The starting design is a 125-residue nanobody directed at a helix-turn-helix domain-containing protein from Actinomycetes.

Target sequence: MPADDHRVITRLEALLDERGMTLAALADATGVTVVNLSVLKNNRAKAIRFSTLTAICDALACEPGDVLVLG

Starting nanobody: QVQLVESGGGSVQAGGSLRLSCAASGSTSRILLMGWFRQAPGKEREGVAALLVIVGQPYYANSVKGRFTVSLDNAKNTVYLQMNSLKPEDTALYYCAAQVTPVRKMLDPEEYDYWGQGTQVTVSA

Predicted structure:
Amino acid sequence: MPADDHRVITRLEALLDERGMTLAALADATGVTVVNLSVLKNNRAKAIRFSTLTAICDALACEPGDVLVLG
Amino acid sequence: QVQLVESGGGSVQAGGSLRLSCAASGSTSRILLMGWFRQAPGKEREGVAALLVIVGQPYYANSVKGRFTVSLDNAKNTVYLQMNSLKPEDTALYYCAAQVTPVRKMLDPEEYDYWGQGTQVTVSA
């Protein structure tokens, strides 16, 4: 399998919908760019920094396992 | 440890307004969620409003949408509940609550670990 092949998917879009929150609002709160969050939301990210994951989880009051799952 | 002190309760006629305040102290930088709850005699404690502190996103019970507003003053570590167009059914003991760990349901009192002592709101017809 290619080195970049993985089954990790994000639930970020679902979390944003559940929280009634826009991607722009999350970007403002976390300091993560809208572009980087969009890449993550659309399941195009190959990696995520733990600091980014922490910032997202703190802003949404959720666990890392709420954001990342296996498909 | 987080300590919460409510103020601003009182008696008002239907249609009136009150503003509740909740001053937070202690480990306030760890707070992820602040909420307002109420309990009327003979009823279970219910969620009224909540705020995701970092992003400023509010949540409201359907019964208070459009009438109540939750807000935060970060400089004072104080959350407010502005209550407008008050009705007799809003009569209750109002509590401020806070949580420092992840939550699933913003308006569920079981999700919150830190509580104030409560402030009485009485709305007469």

Numbering runs sequentially along each chain, with no antibody scheme. Nothing here is measured in a laboratory: structures and outcomes alike are computed.

From CDR1, the binder's L32 lies against target D58 and A61. In CDR2, L52 rests on target L60, I54 on D58 and A59, V55 on M21, A25 and A29, and Q57 on M21. Binder Y59 leans on target R19 and hydrogen-bonds to its backbone. In CDR3, P102 covers the target's A61–E63 loop, the V103 backbone bonds to target R19 and the A61 backbone, R104 forms a salt bridge with target D66, and M106 touches R19.

## Variant 1: L52P and I54A

When L52P and I54A enter the starting design, predicted binding declines sharply. No reliable docked arrangement emerges. Proline may distort CDR2, and alanine offers less surface to target D58 and A59, but their effects cannot be separated.

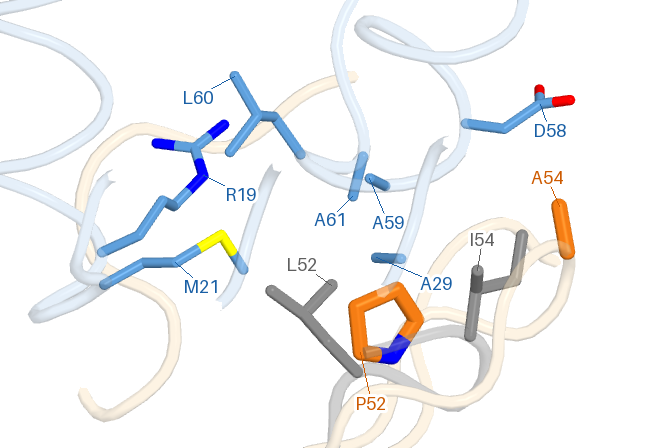
L52P and I54A near target D58, A59 and L60, with old side chains gray, new ones orange and target residues blue. Each close-up shows one of several predicted models, with close polar atoms joined by dashes; some don't hold up in repeat predictions, and the text doesn't count them.

## Variant 2: M106R

Upon M106R, the complex is predicted to form far less readily. Methionine lies against target R19, whereas arginine gains a salt bridge with target E18 but brings positive charge close to R19. The binder's V103 also loses its bond to R19. Repulsion plausibly outweighs the new pairing.

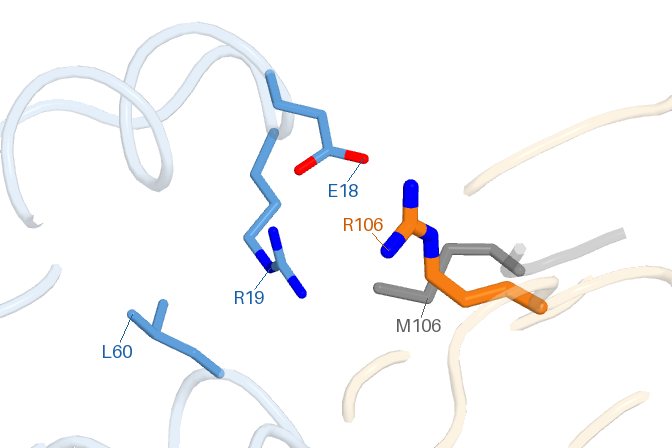
M106R beside target E18, R19 and L60.

## Variant 3: V103S and M106Y

The V103S and M106Y variant is expected to be much less able to bind. Tyrosine adds hydrogen bonds to target R19 and the L60 backbone, but position 103 loses its bond to R19, and binder P102 leaves target A61. Binder R104 now lies near the like charges of target R11 and R19 while pairing with E18, suggesting an unfavorable CDR3 rearrangement.

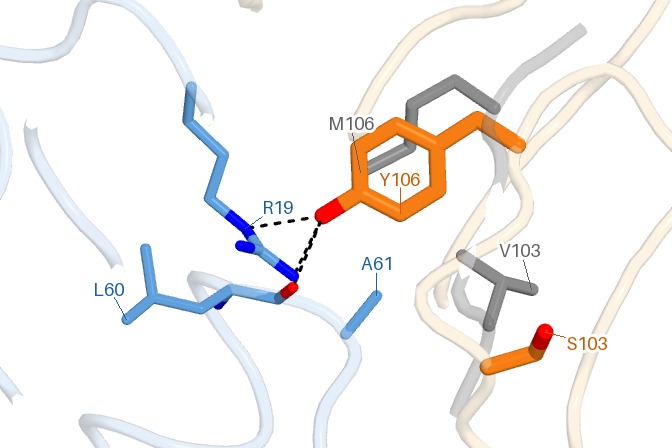
V103S and M106Y with target R19, L60 and A61.

## Variant 4: L52F

Grafting L52F onto the starting design improves its predicted grip. Leucine touches only target L60, while phenylalanine also reaches R19, M21 and A61. Binder V55 gains contact with target A59, although Y59 loses its bond to the R19 backbone. The ring probably covers this largely nonpolar patch more fully, and L52F is carried forward in the running best.

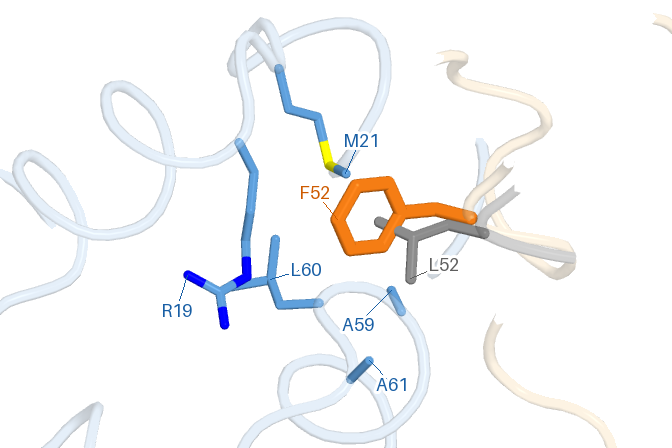
L52F among target R19, M21, L60 and A61.

## Variant 5: F52Q

The F52Q form is predicted to perform far worse than the running best. It cannot be placed on the target with confidence. A flexible, polar amide is presumably a poor substitute for the ring against target M21, L60 and A61.

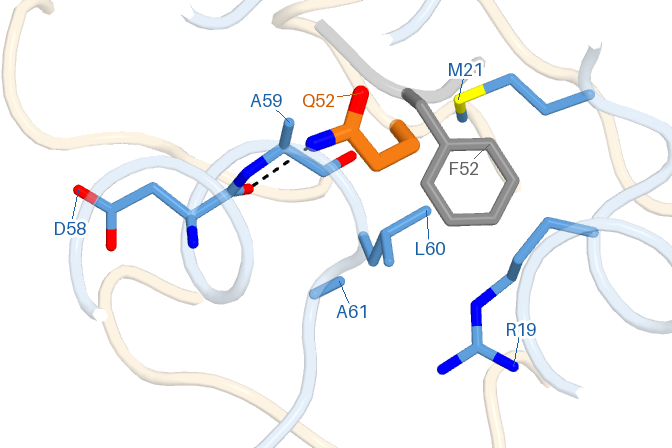
F52Q near target R19, M21, L60 and A61.

## Variant 6: V103L

With V103L, modelled binding suffers greatly. The backbone bond to target A61 survives, but that to R19 disappears, and binder P102 comes away from A61. Although valine's bonds run through its backbone, its compact, branched side chain may help position the loop.

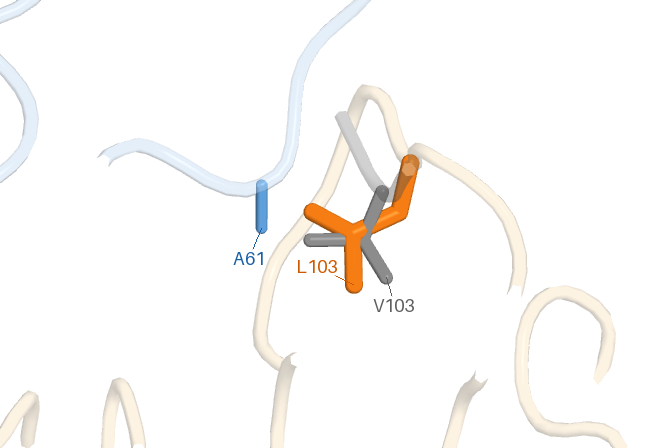
V103L next to target A61.

## Variant 7: Y59I and P102Y

When Y59I and P102Y are introduced, predicted binding falls steeply. Isoleucine still touches target R19. The new tyrosine keeps proline's contacts with target C62 and E63 but not A61, which binder L33 now meets. Losing proline's rigidity may matter, though neither mutation is isolated.

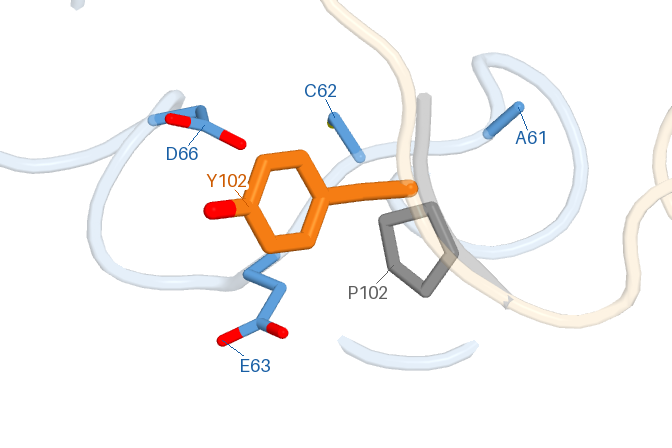
P102Y beside target A61, C62 and E63.

## Variant 8: Q57N and V103Y

Upon Q57N and V103Y, the modelled complex forms much less readily. The shorter asparagine stays on target M21, but its hydrogen bond moves from the G20 backbone to that of R19. Tyrosine loses valine's backbone bonds and only grazes target R19, A61 and C62, while binder P102 again leaves A61. A displaced CDR3 may contribute.

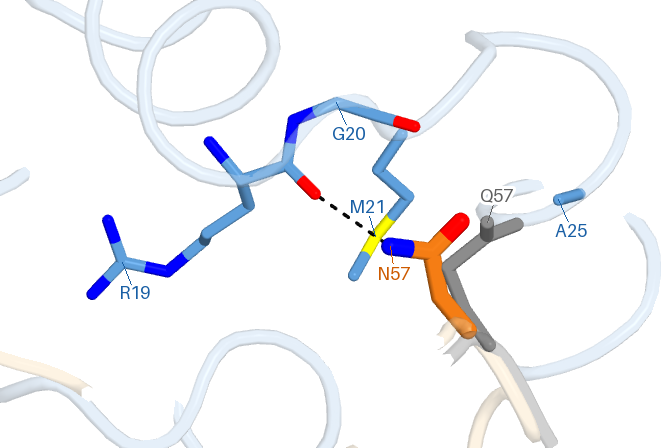
Q57N near target R19, G20 and M21.

## Variant 9: V55T and M106R

Together, V55T and M106R are expected to leave the binder far less able to bind. No dependable complex is obtained. Threonine would bring a hydroxyl to nonpolar target M21, A25, A29 and A59, but M106R is already damaging alone in the starting design, so threonine's share is unknown.

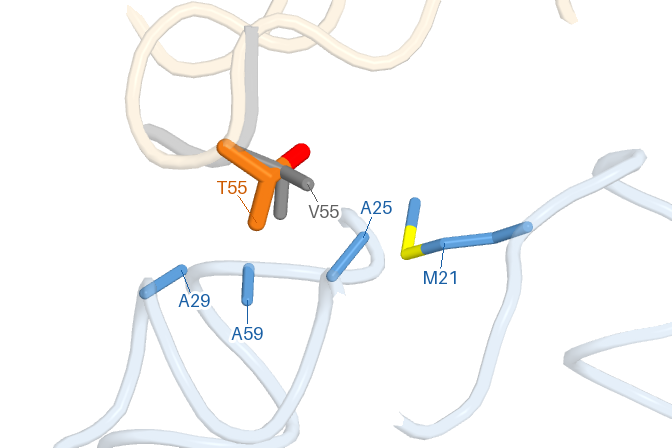
V55T, laid onto the earlier design's pose, with target M21, A25, A29 and A59.

## Variant 10: V103M

Grafting V103M onto the running best greatly loosens its predicted grip. As with leucine, the backbone bond to target A61 persists while that to R19 goes. Binder Y59 also leaves target R19, and P102 leaves A61. Hydrophobic character alone seems insufficient here.

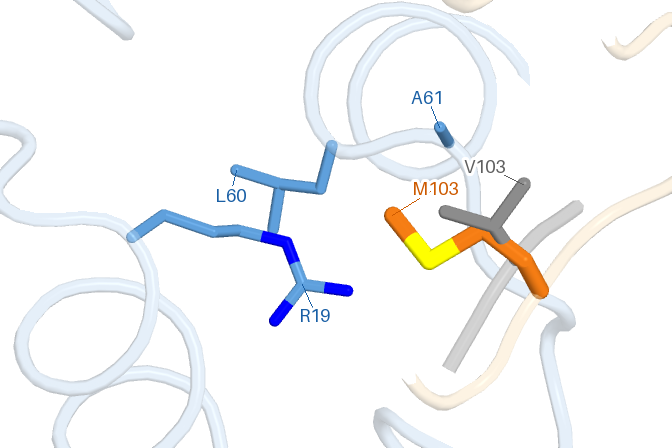
V103M with target R19, L60 and A61.

## Variant 11: Y59D

The Y59D form fares far worse than the running best in prediction. It finds no convincing position on the target. Aspartate might seem to complement target R19, but it removes the ring lying against that residue and would bring negative charge near target E18.

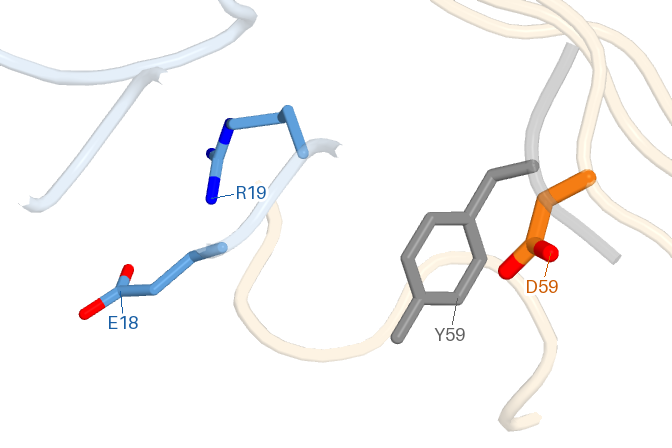
Y59D beside target E18 and R19.

## Variant 12: L32N and Y59K

With L32N and Y59K, predicted binding suffers severely. The binding geometry is left uncertain. Asparagine replaces a nonpolar contact with target D58 and A61, and lysine replaces the ring on target R19; either change could be responsible.

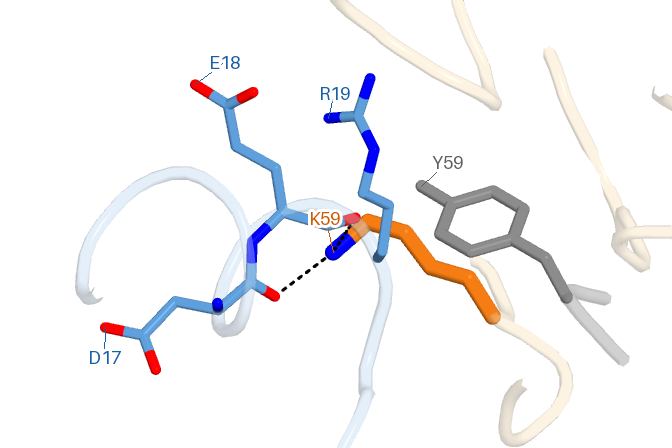
Y59K near target D17, E18 and R19.

## Variant 13: L32Y and I54M

When L32Y and I54M are introduced, computed binding declines. Tyrosine keeps leucine's contacts with target D58 and A61 and adds a hydrogen bond to D58. Methionine retains D58 but loses isoleucine's contact with target A59, which may cost more than the new bond returns.

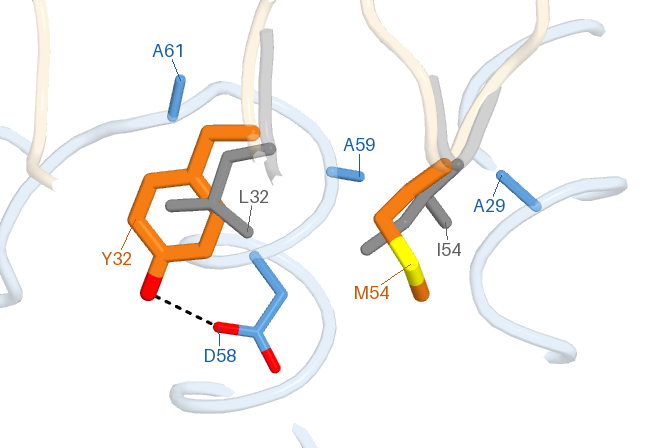
L32Y and I54M against target D58, A59 and A61.

## Variant 14: F52T and Y59R

Upon F52T and Y59R, the complex is predicted to form more readily. Threonine gives up the ring's broad coverage, keeping target L60 and adding a hydrogen bond to the target A59 backbone. Where tyrosine only leans on target R19, arginine lies along E18 and R19 and bonds to the D17 and E18 backbones. Binder Q57 gains bonds to target T22, L33 meets A61, and L32 leaves D58.

Exposed carbonyls near the end of a target helix plausibly suit arginine's hydrogen-bond donors. Neither mutation can take the credit alone, and both pass into the running best.

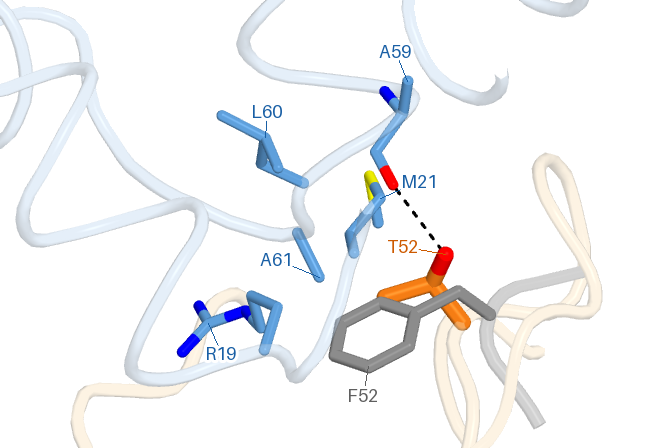
F52T near target A59, L60 and A61.

## Variant 15: L33R and V103F

The L33R and V103F variant is expected to be far less able to bind. No trustworthy docking results. Arginine puts a charge where leucine touches target A61, and phenylalanine may crowd the position whose backbone bonds to target R19 and A61.

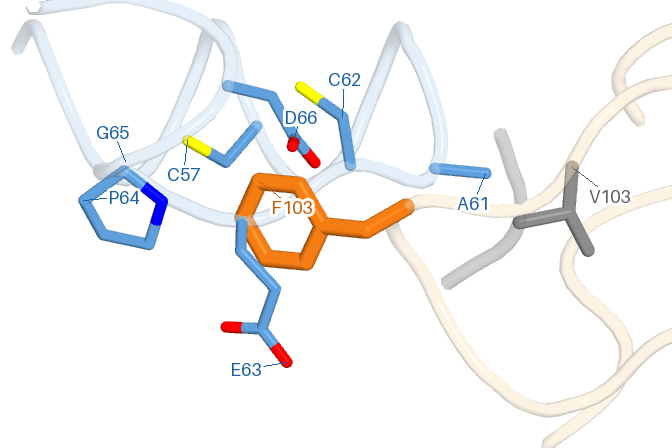
V103F, laid onto the earlier design's pose, near target A61, C62 and E63.

## Variant 16: I54P and M106F

Grafting on I54P and M106F markedly loosens the predicted grip. The binder has no well-defined placement. Proline could bend CDR2 away from target D58 and A59, while a rigid ring may not fit where methionine touches target R19 and bonds through its backbone to E18.

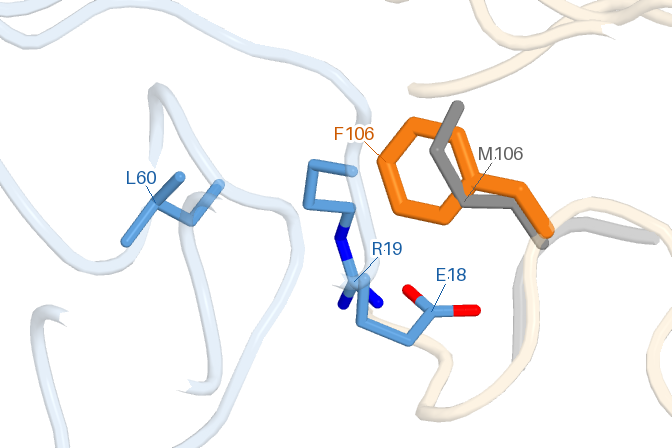
M106F, laid onto the earlier design's pose, beside target E18, R19 and L60.

## Variant 17: V103G and R104Q

The V103G and R104Q form is predicted to perform far worse than the running best. Its arrangement on the target is unresolved. Glycine probably loosens the backbone that bonds to target R19 and A61, and neutral glutamine cannot reproduce the salt bridge to target D66.

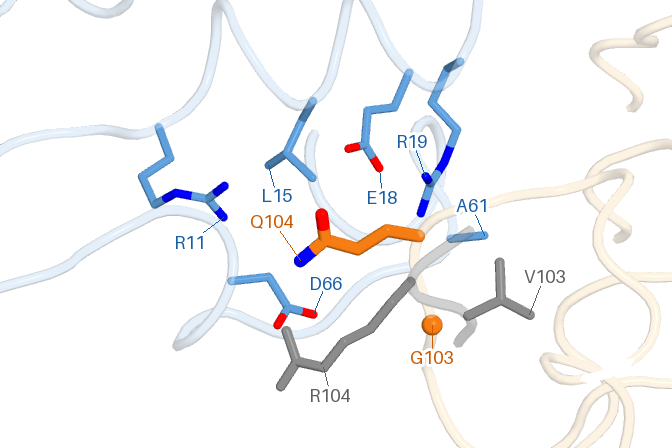
V103G and R104Q near target R19, A61 and D66.

## The final design and the target's preferences

The best design overall is variant 14, which differs from the start by L52T and Y59R. It is predicted to bind better than the starting design, with moderate confidence in the modelled interface.

Final nanobody: QVQLVESGGGSVQAGGSLRLSCAASGSTSRILLMGWFRQAPGKEREGVAALTVIVGQPRYANSVKGRFTVSLDNAKNTVYLQMNSLKPEDTALYYCAAQVTPVRKMLDPEEYDYWGQGTQVTVSA

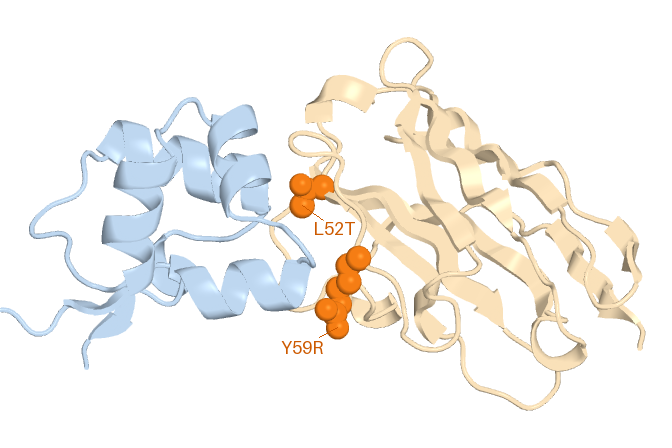
The whole final complex, with the target pale blue, the binder pale orange and side chains that differ from the start as orange spheres.

The predictions favor preserving CDR3: P102 over the target's A61–E63 loop, V103 with its backbone bonded to target R19 and A61, R104 paired with target D66, and neutral, flexible M106 on target R19. Valine at 103 is especially well supported, since every variant replacing it fares much worse, including the single changes to leucine and methionine.

In CDR2, they favor threonine at 52 together with arginine at 59, both bonding to the target's backbone; with tyrosine at 59, phenylalanine is preferred at 52. They also support keeping nonpolar L32 and L33 on target A61, I54 on D58 and A59, and V55 on the M21, A25 and A29 patch, with polar Q57 reaching T22, although these positions are only changed in combination.

The computed outcomes argue against glutamine at 52, aspartate at 59, arginine at 106 and, less directly, proline at 52 or 54. New polar bonds appear to help only while CDR3 keeps its hold on target R19 and A61.